Changing a Minibinder Against a Zeta Toxin Family Protein

The target was a zeta toxin family protein from Sphingobacteriaceae, possibly a single domain of it, and the binder was an 81-residue miniprotein. All structures and binding outcomes described here were computational estimates, and none was measured.

Target sequence: MLDCKEFINADEIAKGISPFQPETVSFLAGRIMLERINELLEQQIDFAIETTLTTLSYQKTIAVAKSKGYRVTLIFFWLNDVNLAIERVKMRVAEGGHNIPKEVIIRRYYKGIFNLINVFTKLCDDWIVINNSYDPYYVVANGKNNLSIEIKNRRSWMQILNLADGKS

Starting design: MLSALERVALALARGARREGYPGAAILAYPPGSLRPFSPDLSPDEQDVEFFRFIVDSTEPGSPLHRIARRQLREAERRARR

The two are predicted to dock like this:
């Protein structure tokens, strides 16, 4: 475990515990990560979570953090095509990253967008969505608790909303 | 005029493209941790504080950490001018 302890990645924990049974280890790694975040909250230590927003267990984590006076900011790097998400993960694997099956990438892509819109933009103190598909990168929208939304690119924002609504 | 969050997020997006799998970052600041939002800081100084927070809050092996370290060096150079 690295000495920079304010960030915990469930995939890194799972890889270190059991490379032979990643599904079982992924559940355990998720529990360890949430327990560590709770310790950081009790110690009033700032932290960051790198995530696809696929899991809703961070919903409770954010709520607890806010009840303890934390400010919670969400930055979402949106890709406008699921195939681009697959390509980006393959690049990371080629450079030594963790291999993720294509069907998992696809599921996480759509679930992350669904949870972004329906859960996390309503929960975080502020948030920002960036279109990171191709040059130029740009802000799609930002807001505070989904009560004050500033839309900077309407076409991209509508595309995100349609993806979140489609659920297919 | 871009806010501090907008500037930082756009800078991270440039690096996130290069690092492959972009997702989301959830950043949590405890009470009294206002350094990136201090009204006494210039925009370049705000960027330094934001990227330093991200570097300090991430593991060296993570894509977000590597991105933030590069952006921190660039922001530090701008702030010294």
């Amino acid at each position: 475990m690295l000495d920079c302890k304010e960030f915990i990645n469930a995939d890194e924990i799972a890889k270190g515990i059991s490379p032979f049974q990643p599904e079982t280890v992924s559940f355990l790694a998720g529990r360890i990560m949430l327990e560590r975040i709770n310790e950081l909250l009790e110690q009033q230590i700032d932290f960051a979570i790198e995530t696809t927003l696929t899991t809703l267990s961070y919903q409770k984590t954010i709520a607890v953090a806010k009840s303890k006076g934390y400010r919670v900011t969400l930055i979402f790097f949106w890709l406008n095509d699921v195939n681009l998400a697959i390509e980006r993960v393959k690049m990371r694997v080629a450079e030594g990253g963790h291999n993720i099956p294509k069907e998992v990438i696809i599921r996480r892509y759509y679930k992350g967008i669904f949870n972004l819109i329906n859960v996390f933009t309503k929960l975080c103190d502020d948030w920002i969505v960036i279109n990171n598909s191709y040059d130029p990168y740009y802000v799609v929208a930002n807001g505070k608790n989904n009560l004050s939304i500033e839309i900077k690119n309407r076409r991209s924002w509508m595309q995100i909303l349609n993806l979140a609504d489609g659920k297919s | 005029m871009l806010s501090a969050l907008e500037r930082v997020a756009l800078a991270l997006a440039r690096g996130a493209r290069r690092e492959g799998y972009p997702g989301a970052a959830i950043l949590a600041y405890p009470p009294g941790s206002l350094r990136p939002f201090s009204p006494d800081l210039s925009p370049d100084e705000q960027d330094v504080e934001f990227f330093r927070f991200i570097v300090d809050s991430t593991e060296p092996g993570s894509p977000l950490h590597r991105i933030a370290r590069r952006q921190l060096r660039e922001a530090e150079r701008r702030a010294r001018r």

In the starting model, binder residues A24 to Y29 formed a strand running between two strands of the target. Its backbone hydrogen-bonded to target F47, I49 and T51 on one side and to R71, T73 and I75 on the other. The binder's first helix lay across a largely hydrophobic surface that included target I75, F77, I128, I130 and V139. The end of its second helix and the following loop rested against target F7. Each step was compared with the incumbent, the best design up to that point.

Step 1. The change was L to H at position 10, in the first helix, where the leucine had packed against target I130, Y138 and V139. With histidine there, the binder's predicted affinity fell, and the starting design remained the incumbent. H10 still reached target Y138 and V139 but no longer I130. A polar, flat imidazole ring was probably a poorer match for this nonpolar patch than a branched hydrocarbon side chain.

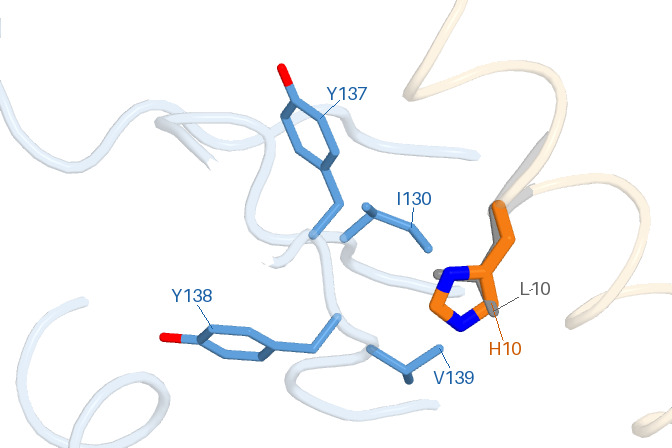
L to H at position 10 beside target I130, Y137, Y138 and V139, with the old side chain in gray, the new one in orange and the target's residues in blue. The close-ups each come from a single predicted structure, whose polar contacts are dashed; some don't hold up in repeat predictions, and the text doesn't count them.

Step 2. Two changes came together: G to E at position 23, just before the strand, and S to E at position 57, in the second helix. The old residues had made backbone hydrogen bonds to target F77 and F7, respectively. This variant was predicted to underperform the incumbent and was set aside. Both bonds survived, and E23 also touched target T52. E57 met target K5 and hydrogen-bonded to the backbone of E6, but its negative charge lay close to that of target D46. Repulsion there may have contributed, as may the loss of glycine's backbone freedom, but the two changes could not be separated.

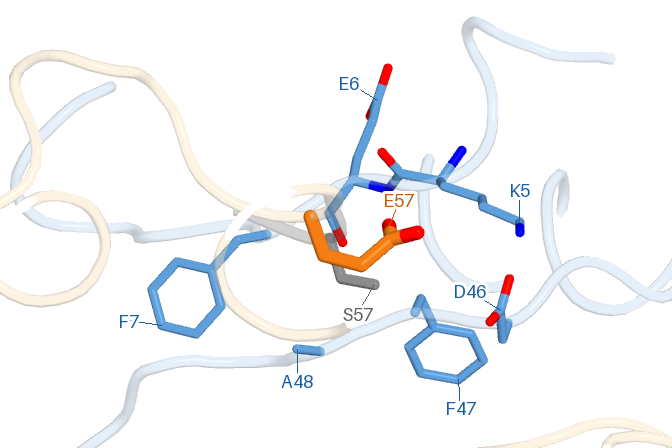
S to E at position 57, with target K5, E6, F7, D46, F47 and A48.

Step 3. The change was L to F at position 64, in the third helix, where the leucine had no consistent contact with the target. Changed in this way, the binder was expected to bind less strongly, so the leucine stayed. The new ring packed against target F7, an apparent gain that did not explain the result. The larger side chain may have fitted poorly within the binder itself.

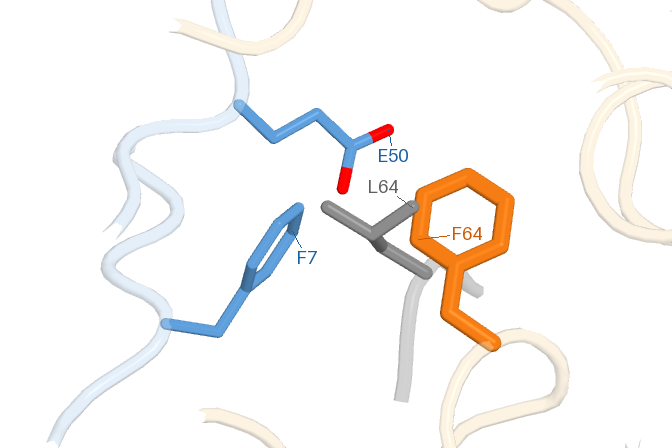
L to F at position 64, with target F7 and E50.

Step 4. This step combined E to R at position 6, in the first helix, with F to P at position 37, in a loop. E6 had packed against target I128 and V139, hydrogen-bonded to N142 and formed a salt bridge with K152, although it also lay near the like charge of E150. F37 had packed against target R71. On evaluation, the variant was predicted to bind more weakly than the incumbent, and neither change was kept. R6 retained the nonpolar contacts but lost the hydrogen bond and salt bridge, while P37 made no lasting contact. Either loss could have been responsible.

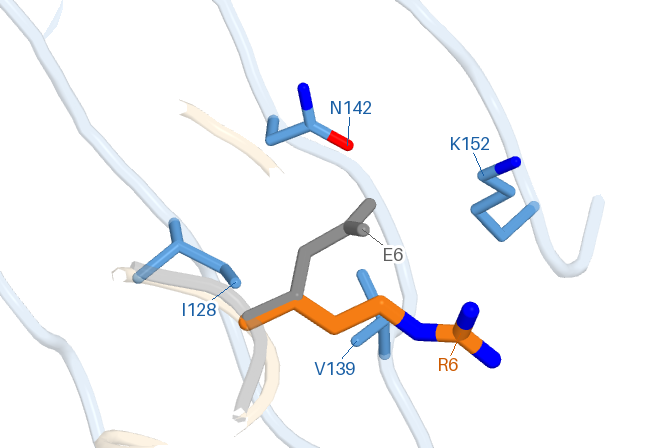
E to R at position 6, with target I128, V139, N142 and K152.

Step 5. The change was S to A at position 57, where the serine's backbone had hydrogen-bonded to target F7. Predicted affinity went up, and this variant became the incumbent. A57 gave up that bond and packed against target F47. Elsewhere, binder Y29 gained a hydrogen bond to target T73, and binder L64 came against target E50. Alanine favors helices and has no hydroxyl to bury, so it plausibly helped the second helix settle beside the aromatic ring.

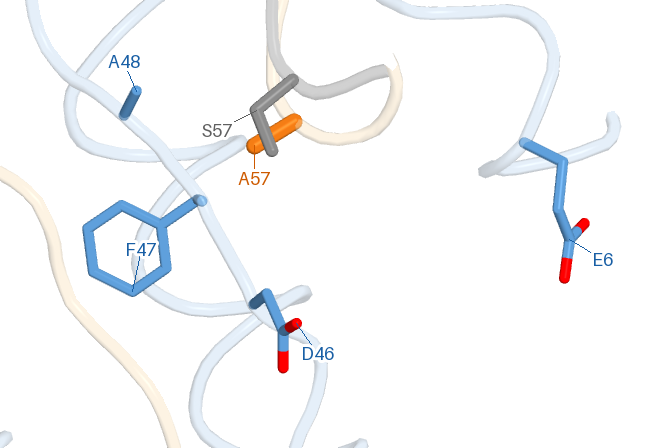
S to A at position 57, with target E6, D46, F47 and A48.

Step 6. The change was P to M at position 63, in the third helix, where the proline had only grazed target E50 and R92. Bearing methionine, the binder had essentially unchanged predicted strength, and the incumbent stood. M63 packed against target R92, and its backbone hydrogen-bonded to target E50, as proline, lacking an amide hydrogen, could not have done. Binder S33, however, lost its hydrogen bond to target D46, so gains and losses may have cancelled.

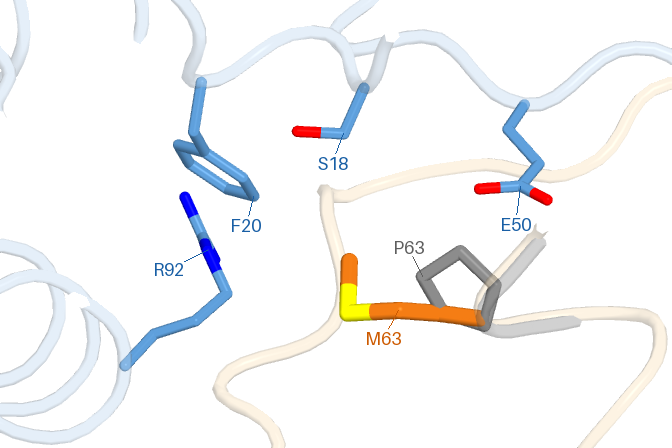
P to M at position 63, with target S18, F20, E50 and R92.

Step 7. The change was I to V at position 26, in the middle of the strand. The isoleucine had paired through its backbone with target I49 and packed against T51. With valine there, predicted affinity held steady, and the change was not adopted. V26 lost the side-chain contact but kept the pairing. Both residues are beta-branched and suit strands, which suggested that holding the backbone in place mattered more than one methylene group.

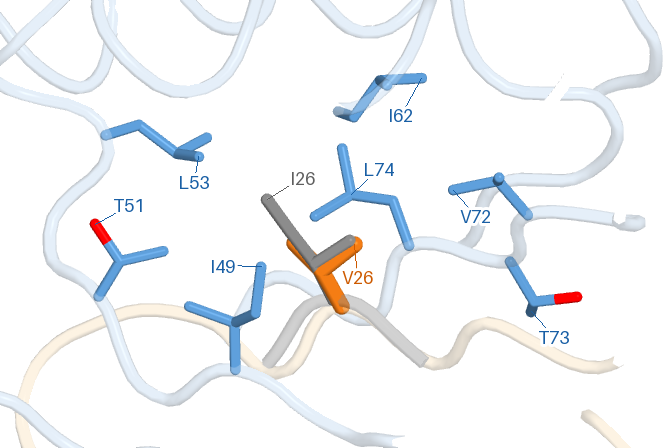
I to V at position 26, with target I49, T51, L53, I62, V72, T73 and L74.

Step 8. The change was A to L at position 24, at the start of the strand. The alanine had made a backbone hydrogen bond to target T51 and packed against L53 and F76. This variant fell far below the incumbent in predicted binding and was discarded. L24 touched target T51, T52, L53 and F76, but the backbone hydrogen bond was gone. The site probably had room for little more than a methyl group, so leucine pushed the strands apart despite touching more of the target.

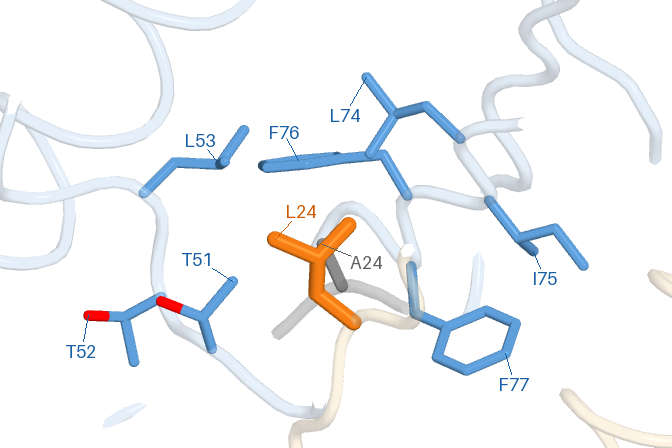
A to L at position 24, with target T51, T52, L53, L74, I75, F76 and F77.

Step 9. The change was F to M at position 53, in the second helix, where the ring had packed against target D46. So changed, the binder was expected to bind about as strongly, and the incumbent was retained. M53 only brushed target D46, and small contacts came and went elsewhere. A phenyl ring is no natural partner for a carboxylate, so the original contact had probably been worth little.

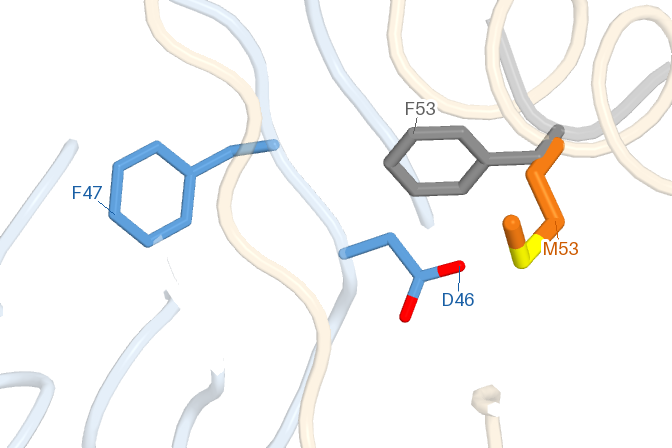
F to M at position 53, with target D46 and F47.

Step 10. The same phenylalanine, lying against target D46, was next changed from F to V at position 53. The evaluation predicted binding on a par with the incumbent, which again stayed in place. V53 still packed against target D46. That aromatic, flexible and short branched side chains performed alike suggested a position tolerant of varied nonpolar shapes.

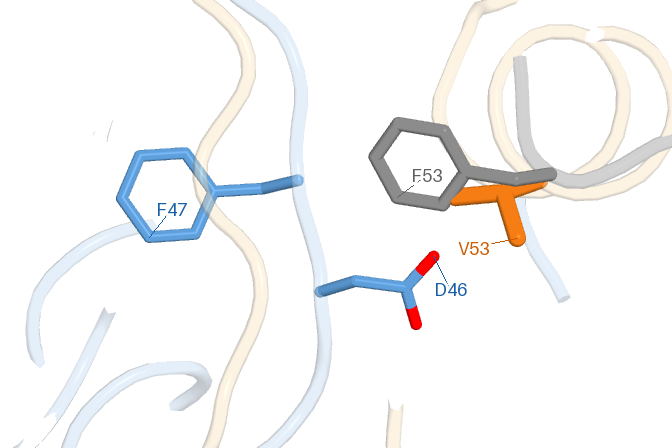
F to V at position 53, with target D46 and F47.

Step 11. This step paired P to L at position 22, in the loop before the strand, with P to M at position 63. P22 had made only glancing contact with target T52, L79 and V89, and P63 with target E50 and R92. Predicted affinity rose, and both changes passed into the new incumbent. L22 packed against target E50 and F77, and M63 against R92. Binder Y21 moved away from target E50 and F77 and onto L79 and R88. Because M63 alone had been neutral in step 6, the gain probably came from L22, by itself or in cooperation with M63. Replacing the rigid proline may have let the loop rearrange so that both leucine and tyrosine found suitable surfaces.

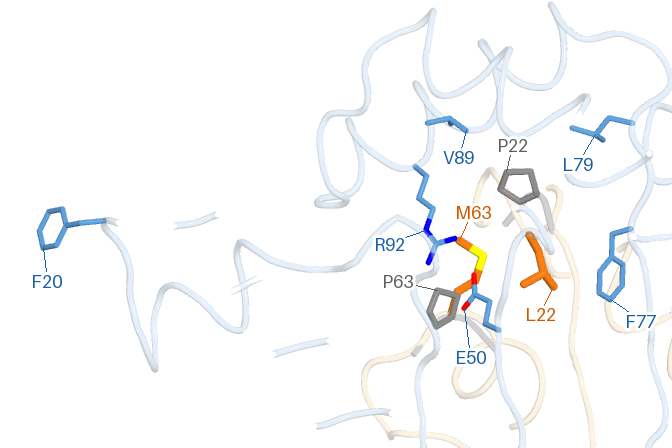
P to L at position 22 and P to M at position 63, with target F20, E50, F77, L79, V89 and R92.

Step 12. The changes were L to A at position 10 and E to V at position 59. L10 had packed against target I130, Y137, Y138 and V139, whereas E59, in a loop, had no regular partner on the target. Bearing both, the binder was predicted to bind less strongly, and neither was carried forward. A10 reached only target Y137, and V59 touched target G16. Lost hydrophobic packing at position 10 would agree with step 1, although a cost from V59 could not be excluded.

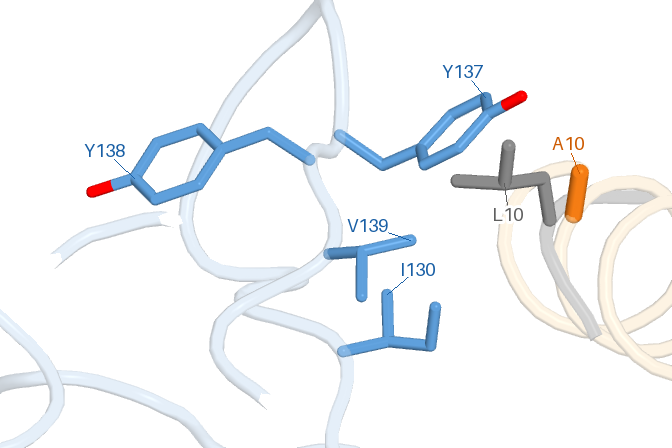
L to A at position 10, with target I130, Y137, Y138 and V139.

Step 13. The change was Y to E at position 21, in the loop before the strand. The tyrosine had packed against target L79, R88 and V89, and its backbone had hydrogen-bonded to R92. With glutamate there, predicted affinity fell sharply, and the tyrosine was kept. E21 made only faint contact with these residues, the hydrogen bond disappeared, and binder M63 lost its packing against target R92. The nearby arginines might have seemed to invite an acid, but no salt bridge formed. The site appeared to favor a broad ring that could cover nonpolar atoms, including those of an arginine side chain.

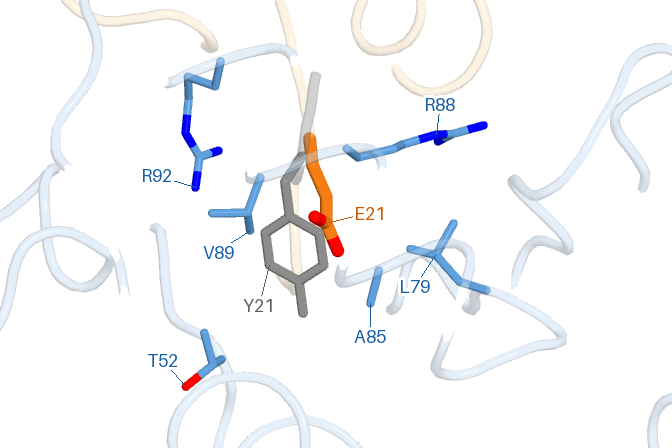
Y to E at position 21, with target T52, L79, A85, R88, V89 and R92.

Step 14. The change was L to R at position 64, where the leucine lay in light contact with target E50. The variant was predicted to underperform the incumbent by a wide margin and was dropped. R64 packed against target F7 and formed a salt bridge with E50, but binder Y21 lost its packing against target R88 and its hydrogen bond to R92. Together with step 3, this suggested that larger side chains here reached target F7 at the expense of the binder's overall fit.

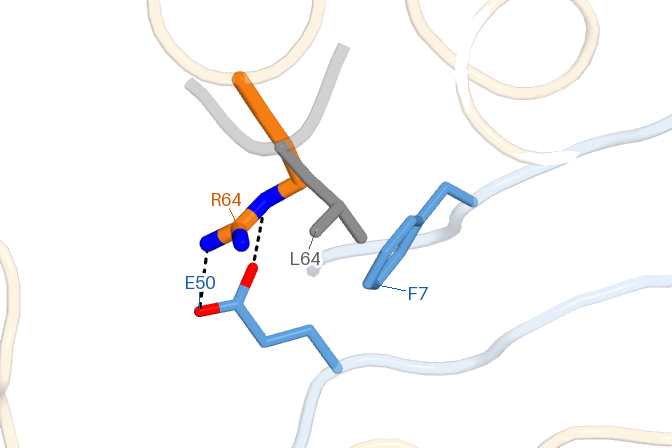
L to R at position 64, with target F7 and E50 and the old binder laid onto the new pose.

Step 15. The change was L to I at position 12, in the first helix, where the leucine had packed against target F77. So changed, the binder was expected to bind about as strongly, and the incumbent was left as it was. I12 made the same contact, suggesting that either aliphatic shape could serve against this ring.

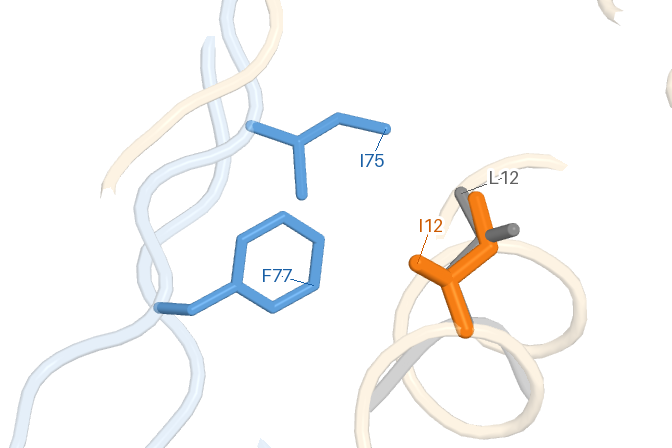
L to I at position 12, with target I75 and F77.

The best design was therefore the incumbent from step 11, carrying S to A at position 57, P to L at position 22 and P to M at position 63. Its predicted binding was far better than that of the starting design, and its interface was modelled with confidence.

Final design: MLSALERVALALARGARREGYLGAAILAYPPGSLRPFSPDLSPDEQDVEFFRFIVDATEPGSMLHRIARRQLREAERRARR

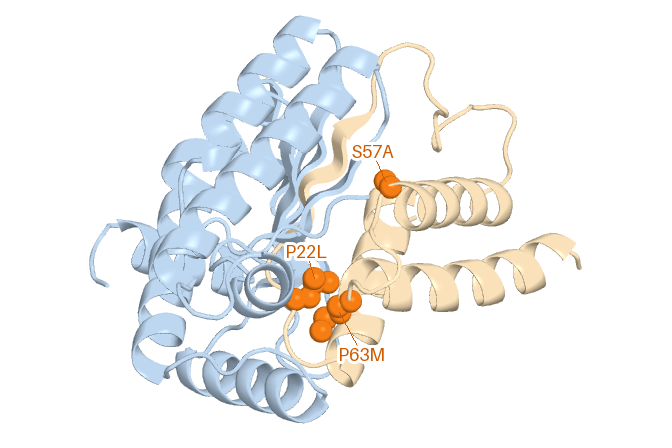
The final complex, with the target in pale blue, the binder in pale orange and the side chains that differ from the start as orange spheres.

For this target, the predictions favored a binder strand at positions 24 to 29 with its backbone pairing intact, a small side chain at position 24 and either isoleucine or valine at 26. Along the first helix, they favored leucine at position 10 against target I130, Y138 and V139, and leucine or isoleucine at 12 against target F77. Binder E6, beside target N142 and K152, seemed worth preserving, though it was never changed alone. Before the strand, the preferred arrangement was tyrosine at position 21 against target L79, R88 and V89, and leucine at 22 against target E50 and F77, accompanied by methionine at 63. Alanine suited position 57 beside target F47, while position 53 accepted several nonpolar residues.

The predictions argued most strongly against bulk at binder position 24, an acid in place of the ring at 21, and arginine at 64, where phenylalanine also did worse than leucine. New contacts, even a salt bridge, did not raise predicted affinity when they came at the cost of the strand pairing or the seating of binder Y21.